User: The target is a bacterial HEAT repeat domain-containing protein.

Target sequence: MKKILWVGLLLNVLFSFPTTSHADSPITATKFYEAYLDVKMVERAHLEGVMGLEIAEFLTSPEKPIDVKAAVINALSWRFDGKNNAELYAYYLALLYHVSVAELDTEFLSVDEIFCMGYLTAMDDYFHPEKALPILEEAHKVIKESFTVSIILALTRGQKAMDYDWCEVWRLTEEVLKNKELRQDLRPEAIKMIMDYMILYKEYCK

Starting minibinder: MRRDRDEDERRKEEFRRELQEEFGMTEEDLEAFDAAWELFLLLRASRDRVIGGDDDEFDEEFLRFFRRYLRRR

Co-folded model of the target and the binder:
């Protein structure tokens, strides 16, 4: 009984520290949408916090840049008990393509639609990044040169690495930052906002 | 305050009749109508957890969306 009491105290302290010491995680704490508030749809996504038809149409529009779509999704934010924005987007895509949700196939979706599905999945349930990873990896296979796609995939992989290696969280992010072959398709201020948080994990690499 | 499931179903059937009379829906259109209605119910439930809304706005948004869908086919 006394040993159980001491273990319970340690567990409470440990849970409090991760929640209070950095507030969030690689996916939830990198609020780079703030670099995009001049874009009306980003501001709207921030204010509403939930998928809607105009947001879904925006994410699917081929003329909208991938970094702005990522900022819209980032601006929808997160909740501890989860969201269902990816499910709503899947129903929108199914309706658009005249199929059931079960019949959605990455082979006929655009790369942007695949990326948005993956990133929405990550934001909906950041505690279970393994749901989003196969989808984001599929998008990355198609557009390997995108800094935006690469950094979002790295943040999602970093979320998984939180369970076992905090240095790996930094290394995954650093690898993208150092890759000079990537198209610079994310605003410099958004990159700074991501790195201002992610640099905190660098201390664990010693 | 939020209308119940029976009232939602009555509105759905009312809109189905209106759209059938206005456009003449195929079997594929009717399947799309059911799918679109379910999407809108999911959108409403999701918004109610965060910002809320009213049933008249829901109905107007649904009809605007699905009329546009039928015009494009």
């Amino acid at each position: 009984m006394k040993k159980i009491l001491w273990v319970g105290l340690l567990l409470n302290v440990l849970f409090s520290f991760p929640t209070t010491s950095h507030a969030d995680s690689p996916i939830t704490a990198t609020k780079f949408y703030e670099a995009y508030l001049d874009v009306k749809m980003v501001e709207r996504a921030h204010l509403e916090g939930v998928m809607g038809l105009e947001i879904a149409e925006f994410l699917t529009s081929p003329e909208k840049p991938i970094d702005v779509k990522a900022a819209v999704i980032n601006a929808l934010s997160w909740r501890f008990d989860g969201k269902n924005n990816a499910e709503l987007y899947a129903y929108y895509l199914a309706l658009l393509y005249h199929v059931s949700v079960a019949e959605l196939d990455t082979e006929f979706l655009s790369v942007d639609e695949i990326f948005c599905m993956g990133y929405l999945t990550a934001m909906d349930d950041y505690f279970h990044p393994e749901k989003a990873l196969p989808i984001l990896e599929e998008a990355h296979k198609v557009i390997k040169e995108s800094f935006t796609v690469s950094i979002i995939l790295a943040l999602t992989r970093g979320q998984k690495a939180m369970d076992y290696d905090w240095c790996e969280v930094w290394r995954l992010t650093e690898e993208v930052l150092k890759n000079k072959e990537l198209r610079q398709d994310l605003r410099p201020e958004a990159i700074k906002m991501i790195m201002d948080y992610m640099i905190l994990y660098k201390e664990y690499c010693k | 305050m939020r209308r119940d499931r029976d009232e939602d179903e009555r509105r759905k059937e009312e809109f189905r009749r209106e759209l059938q009379e206005e456009f003449g829906m195929t079997e594929e259109d009717l399947e799309a109508f059911d799918a679109a209605w379910e999407l809108f119910l999911l959108l409403r439930a999701s918004r109610d957890r965060v910002i809320g809304g009213d049933d008249d706005e829901f109905d107007e948004e649904f009809l605007r969306f699905f009329r546009r869908y039928l015009r494009r086919r």

Advisor: Every structure and binding effect discussed here is a computational prediction, not a measurement.

User: Binder F65, in helix 3, rests against target L53 and L95. Is the F65V mutant a stronger or weaker binder than the start?

Advisor: Stronger, by prediction, so it becomes the running best. V65 touches target L53, E54 and E57. Binder L43 now reaches target M51, and binder E61 gains a salt bridge to target R44 and a hydrogen bond to the L53 backbone. The smaller side chain may let helix 3 settle closer.

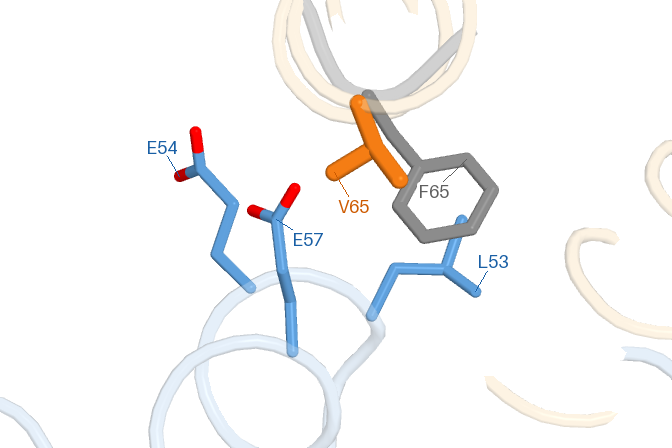
F65V beside target L53, E54 and E57, with the old side chain gray, the new one orange and target residues blue. Only one of the repeated predictions is pictured each time, with dashes for its possible hydrogen bonds; the text goes by what most predictions agree on, which may be fewer bonds.

User: Binder F58, in helix 3, has no steady target contact. Does F58Y bind more tightly or more loosely?

Advisor: More tightly in the model, and the mutation is kept. Y58 has no steady contact either, so the contacts leave the gain unexplained.

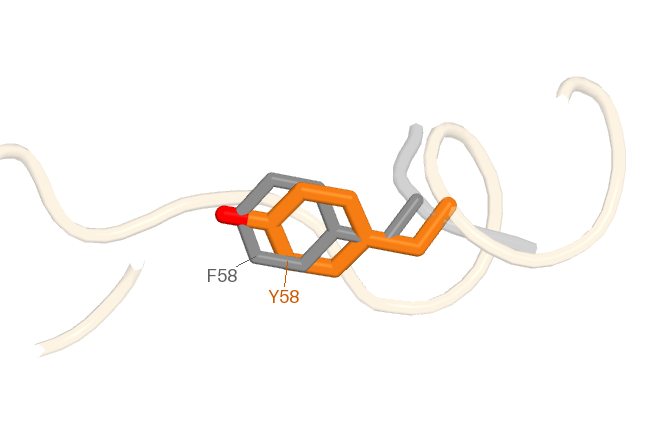
F58Y, with no target residue near enough to draw.

User: Binder R64, in helix 3, forms a salt bridge with target E54. How does R64I compare with the running best?

Advisor: Its predicted affinity falls far short. No reliable bound arrangement emerges, plausibly because isoleucine cannot pair with the target's carboxylate.

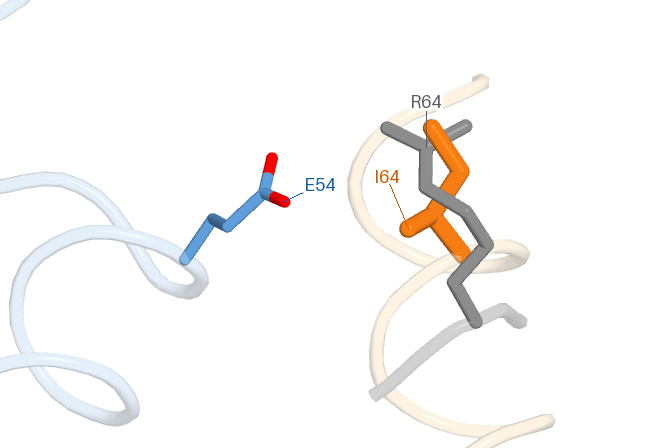
R64I beside target E54.

User: Binder F40, in helix 2, leans on target L53. Is F40P stronger or weaker?

Advisor: Much weaker, as computed. The binder cannot be placed with confidence. Proline removes the aromatic ring and lacks the backbone hydrogen a helix needs, so it probably distorts helix 2.

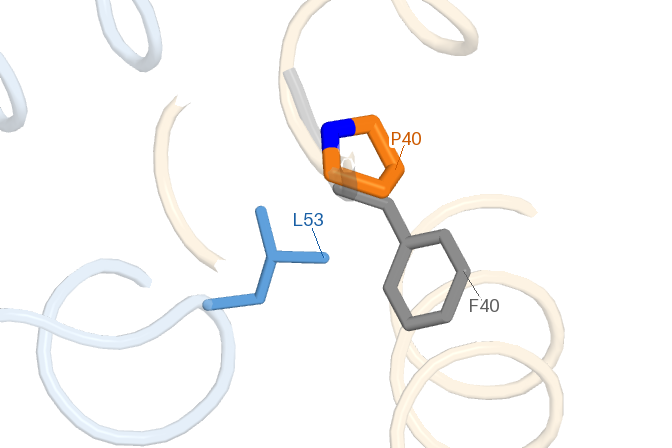
F40P beside target L53.

User: Binder Y58 makes no lasting contact with the target. Does Y58L tighten or loosen binding?

Advisor: It loosens predicted binding, so Y58 stays. L58 also lacks a steady contact. Binder A36 loses its touch on target L95, binder Y69 loses its hydrogen bond to target H98, and binder R64 nears the like-charged target R44. Tyrosine may help position the helices better than leucine or phenylalanine does.

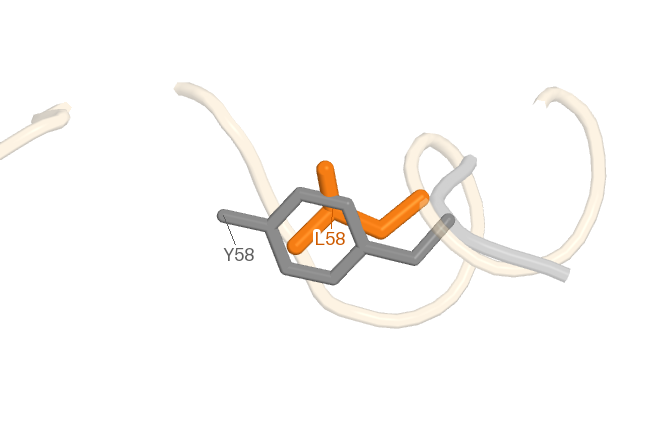
Y58L, with no target residue close enough to show.

User: Binder R47, in helix 2, forms a salt bridge with target E48, touches target V50 and lies near the positive target R44. How does R47Y compare?

Advisor: It falls far below the running best in predicted affinity. Its placement is uncertain, which suggests that the salt bridge is worth more than relief from the nearby positive charge, or that the ring fits poorly.

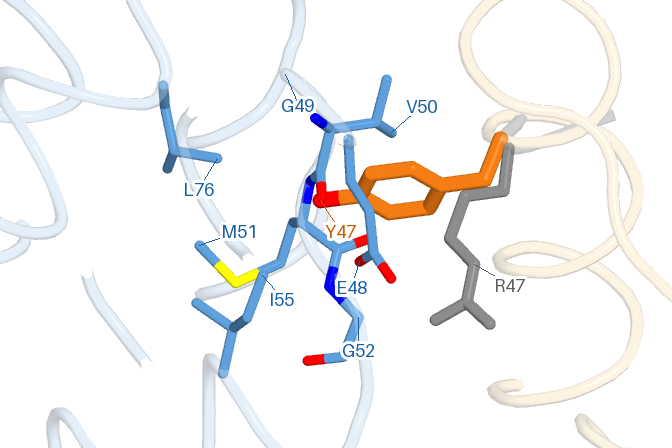
R47Y laid onto the earlier pose, near target E48, V50 and M51.

User: Binder V50, in helix 2, touches the target's own V50. Is V50L stronger or weaker?

Advisor: Weaker, the prediction says. Binder L50 keeps that contact and adds target F80, but binder Y69 loses its hydrogen bond to target H98, and binder R64 approaches target R44. The extra bulk may nudge the binder out of position.

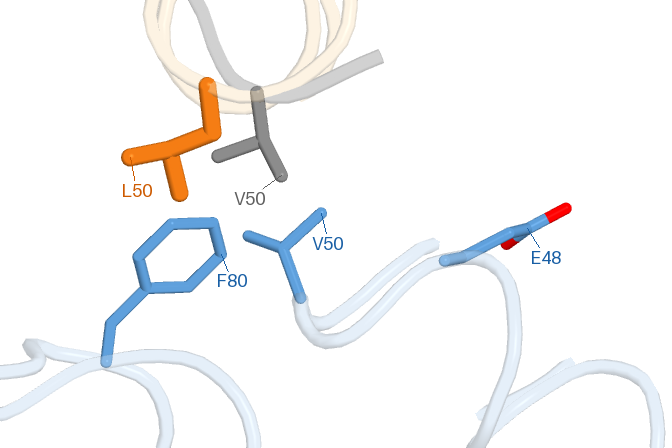
Binder V50L with target E48, V50 and F80.

User: Binder L43, in helix 2, nestles against target M51, G52, L53 and L88. Does L43Y bind more tightly or more loosely?

Advisor: Far more loosely, as modelled. Y43 keeps target M51 and G52 but loses L53 and L88. The rigid ring with its polar tip probably cannot fit between those leucines.

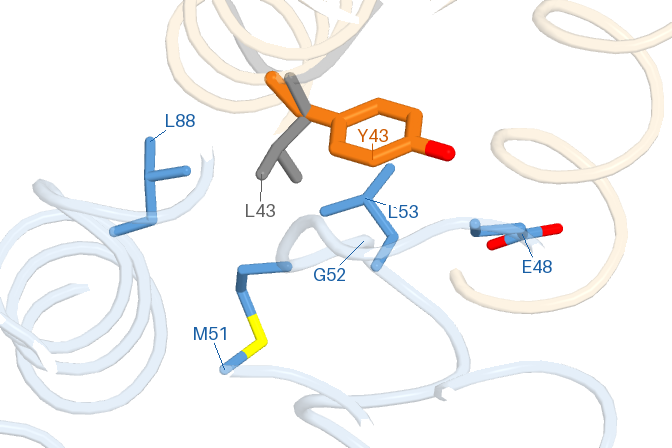
L43Y with target E48, M51, G52, L53 and L88.

User: Returning to binder R64 and its salt bridge with target E54, how does R64Q compare?

Advisor: It falls well short in computed affinity, with no dependable pose. Glutamine is polar but neutral, so together with R64I this points to a need for arginine's charge, and perhaps its reach.

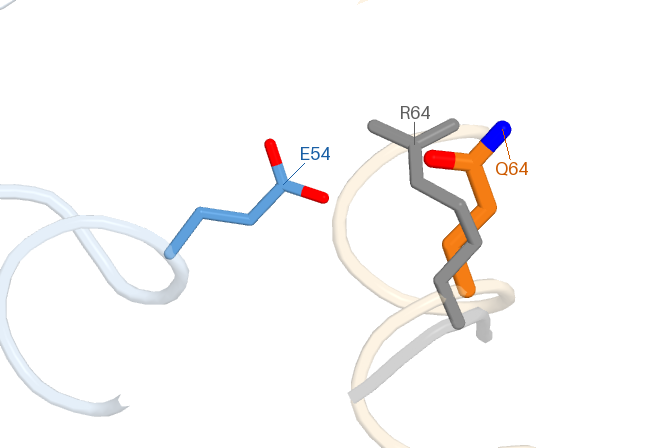
R64Q beside target E54.

User: Binder E61, in helix 3, pairs with target R44. It also lies against target L53 and E54 and hydrogen-bonds to their backbone, despite E54's like charge. Is E61W stronger or weaker?

Advisor: Much weaker by prediction, and no convincing complex forms. Tryptophan is bulky and has no carboxylate, so it presumably gives up both the salt bridge and the backbone bonds.

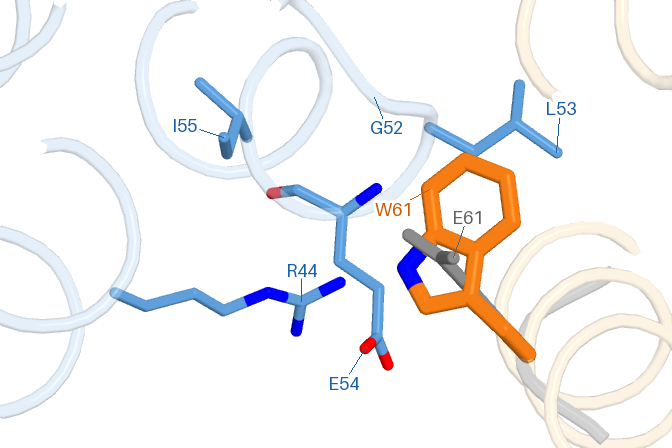
E61W laid onto the earlier pose, near target R44, L53 and E54.

User: Does F40I, replacing the binder ring that rests on target L53, tighten or loosen binding?

Advisor: It is expected to loosen binding greatly. I40 still touches target L53, but binder F62 no longer does, and binder R64 nears target R44. Since proline also fares badly, the ring may help organize the packing around that leucine.

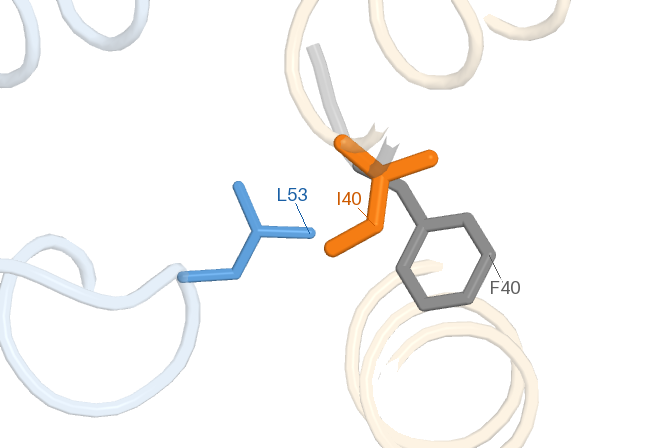
F40I beside target L53.

User: How does L43M compare, given that binder L43 contacts target M51, G52, L53 and L88?

Advisor: It outperforms the running best in predicted affinity and is carried forward. M43 keeps target G52, L53 and L88, although the M51 contact goes and binder R64 nears target R44. Flexible, nonpolar methionine probably fits this spot better than branched leucine or rigid tyrosine. The R64 approach also appears in poorer mutants, so it seems not to decide outcomes alone.

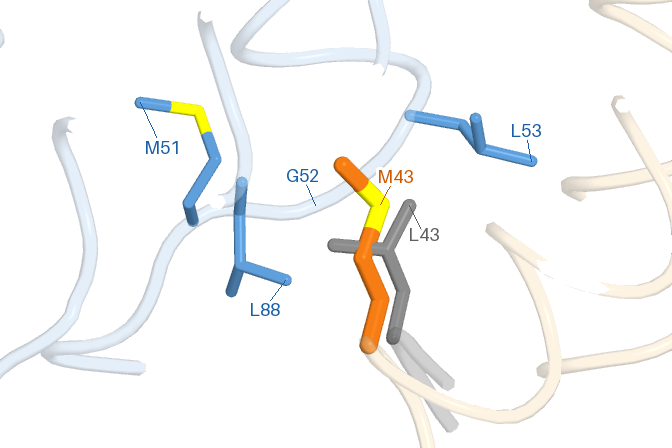
L43M with target M51, G52, L53 and L88.

User: Binder R73, in the loop at the chain's end, has no steady partner on the target. Is R73Y stronger or weaker?

Advisor: Neither: it is predicted to be about on par, and R73 stays. Y73 finds no steady partner either. Binder R72 loses its salt bridge to target E57, apparently at little cost.

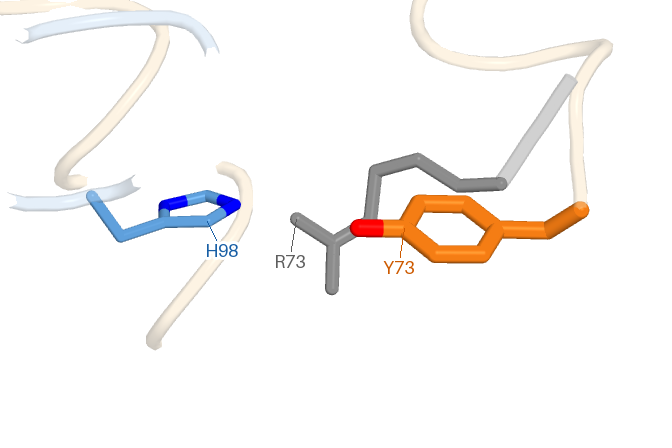
R73Y with target H98.

User: Binder L39, in helix 2, sits against target L53, Y91 and Y92. Does L39F bind more tightly or more loosely?

Advisor: Far more loosely in the model. F39 keeps those contacts and adds target L95. Binder M43 reaches target M51, binder S46 meets target L88, and binder R47 hydrogen-bonds to the backbone of target V50. These gains do not explain the drop, though the ring might crowd an already filled space.

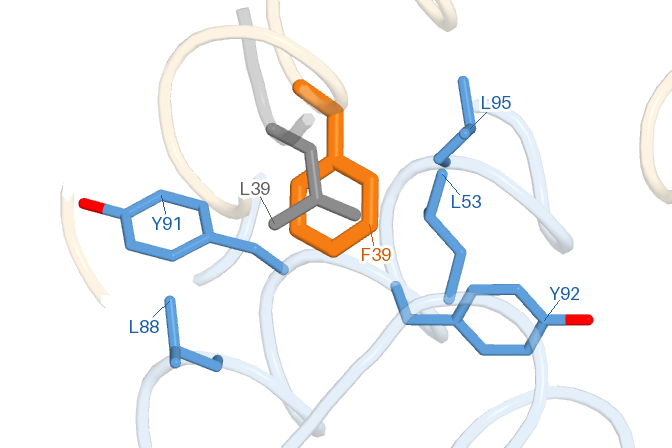
L39F among target L53, L88, Y91, Y92 and L95.

User: Binder E61 engages target R44 and the backbone of target L53 and E54. How does E61V compare?

Advisor: Its computed affinity falls far short, and its position on the target is unresolved. With both small valine and large tryptophan faring badly, the missing carboxylate is a likelier cause than size.

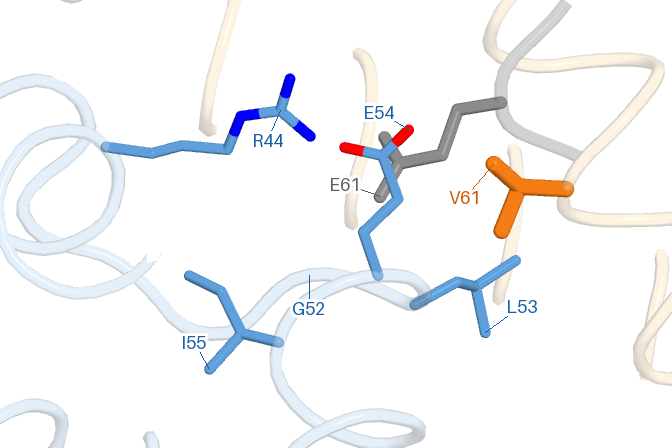
E61V near target R44, L53 and E54.

User: Binder A36, in helix 2, only grazes target L95. Is A36G stronger or weaker?

Advisor: Neither: predicted binding is about the same, so A36 stays. G36 also just brushes target L95, suggesting that the methyl group contributes little.

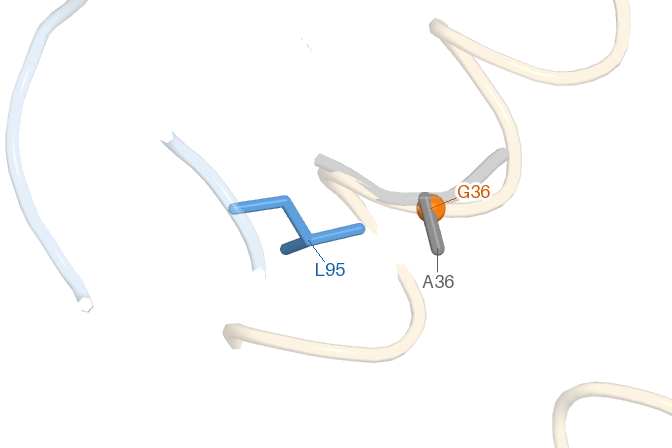
A36G beside target L95.

User: Which design is best overall?

Advisor: The one carrying F65V, F58Y and L43M. It is predicted to bind far better than the start, with a confidently modelled interface.

Final sequence: MRRDRDEDERRKEEFRRELQEEFGMTEEDLEAFDAAWELFLLMRASRDRVIGGDDDEYDEEFLRVFRRYLRRR

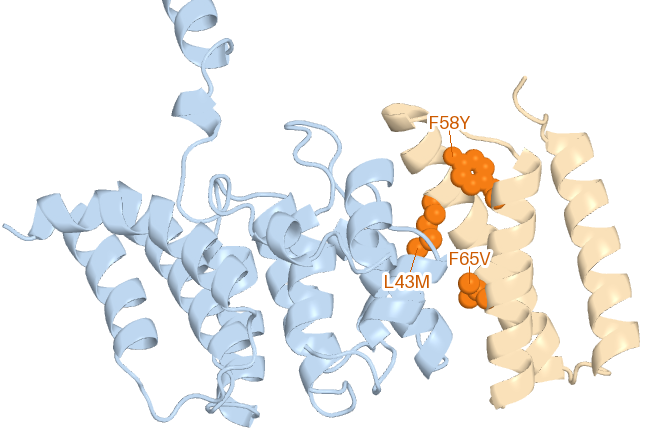
The final complex, with the target pale blue, the binder pale orange and the side chains changed by L43M, F58Y and F65V as orange spheres.

User: What does this target want from a binder?

Advisor: The predictions favor closely fitted nonpolar side chains around target L53, extending to L88, Y91 and Y92. On the binder, that means leucine at 39, phenylalanine at 40, flexible methionine at 43 and small valine at 65, with F62 alongside. Valine is preferred to leucine at binder position 50, and tyrosine does best of those tried at 58, despite lacking a steady contact.

They also favor charged partners around that patch: binder E61 for target R44 and the L53 and E54 backbone, binder R64 for target E54, and binder R47 for target E48. Binder positions 36 and 73 tolerate the mutations tried.

The predictions argue against removing those charges, putting aromatic rings at binder 39 or 43, or replacing binder F40 with proline or isoleucine. Larger side chains that touch more of the target can still lower predicted affinity.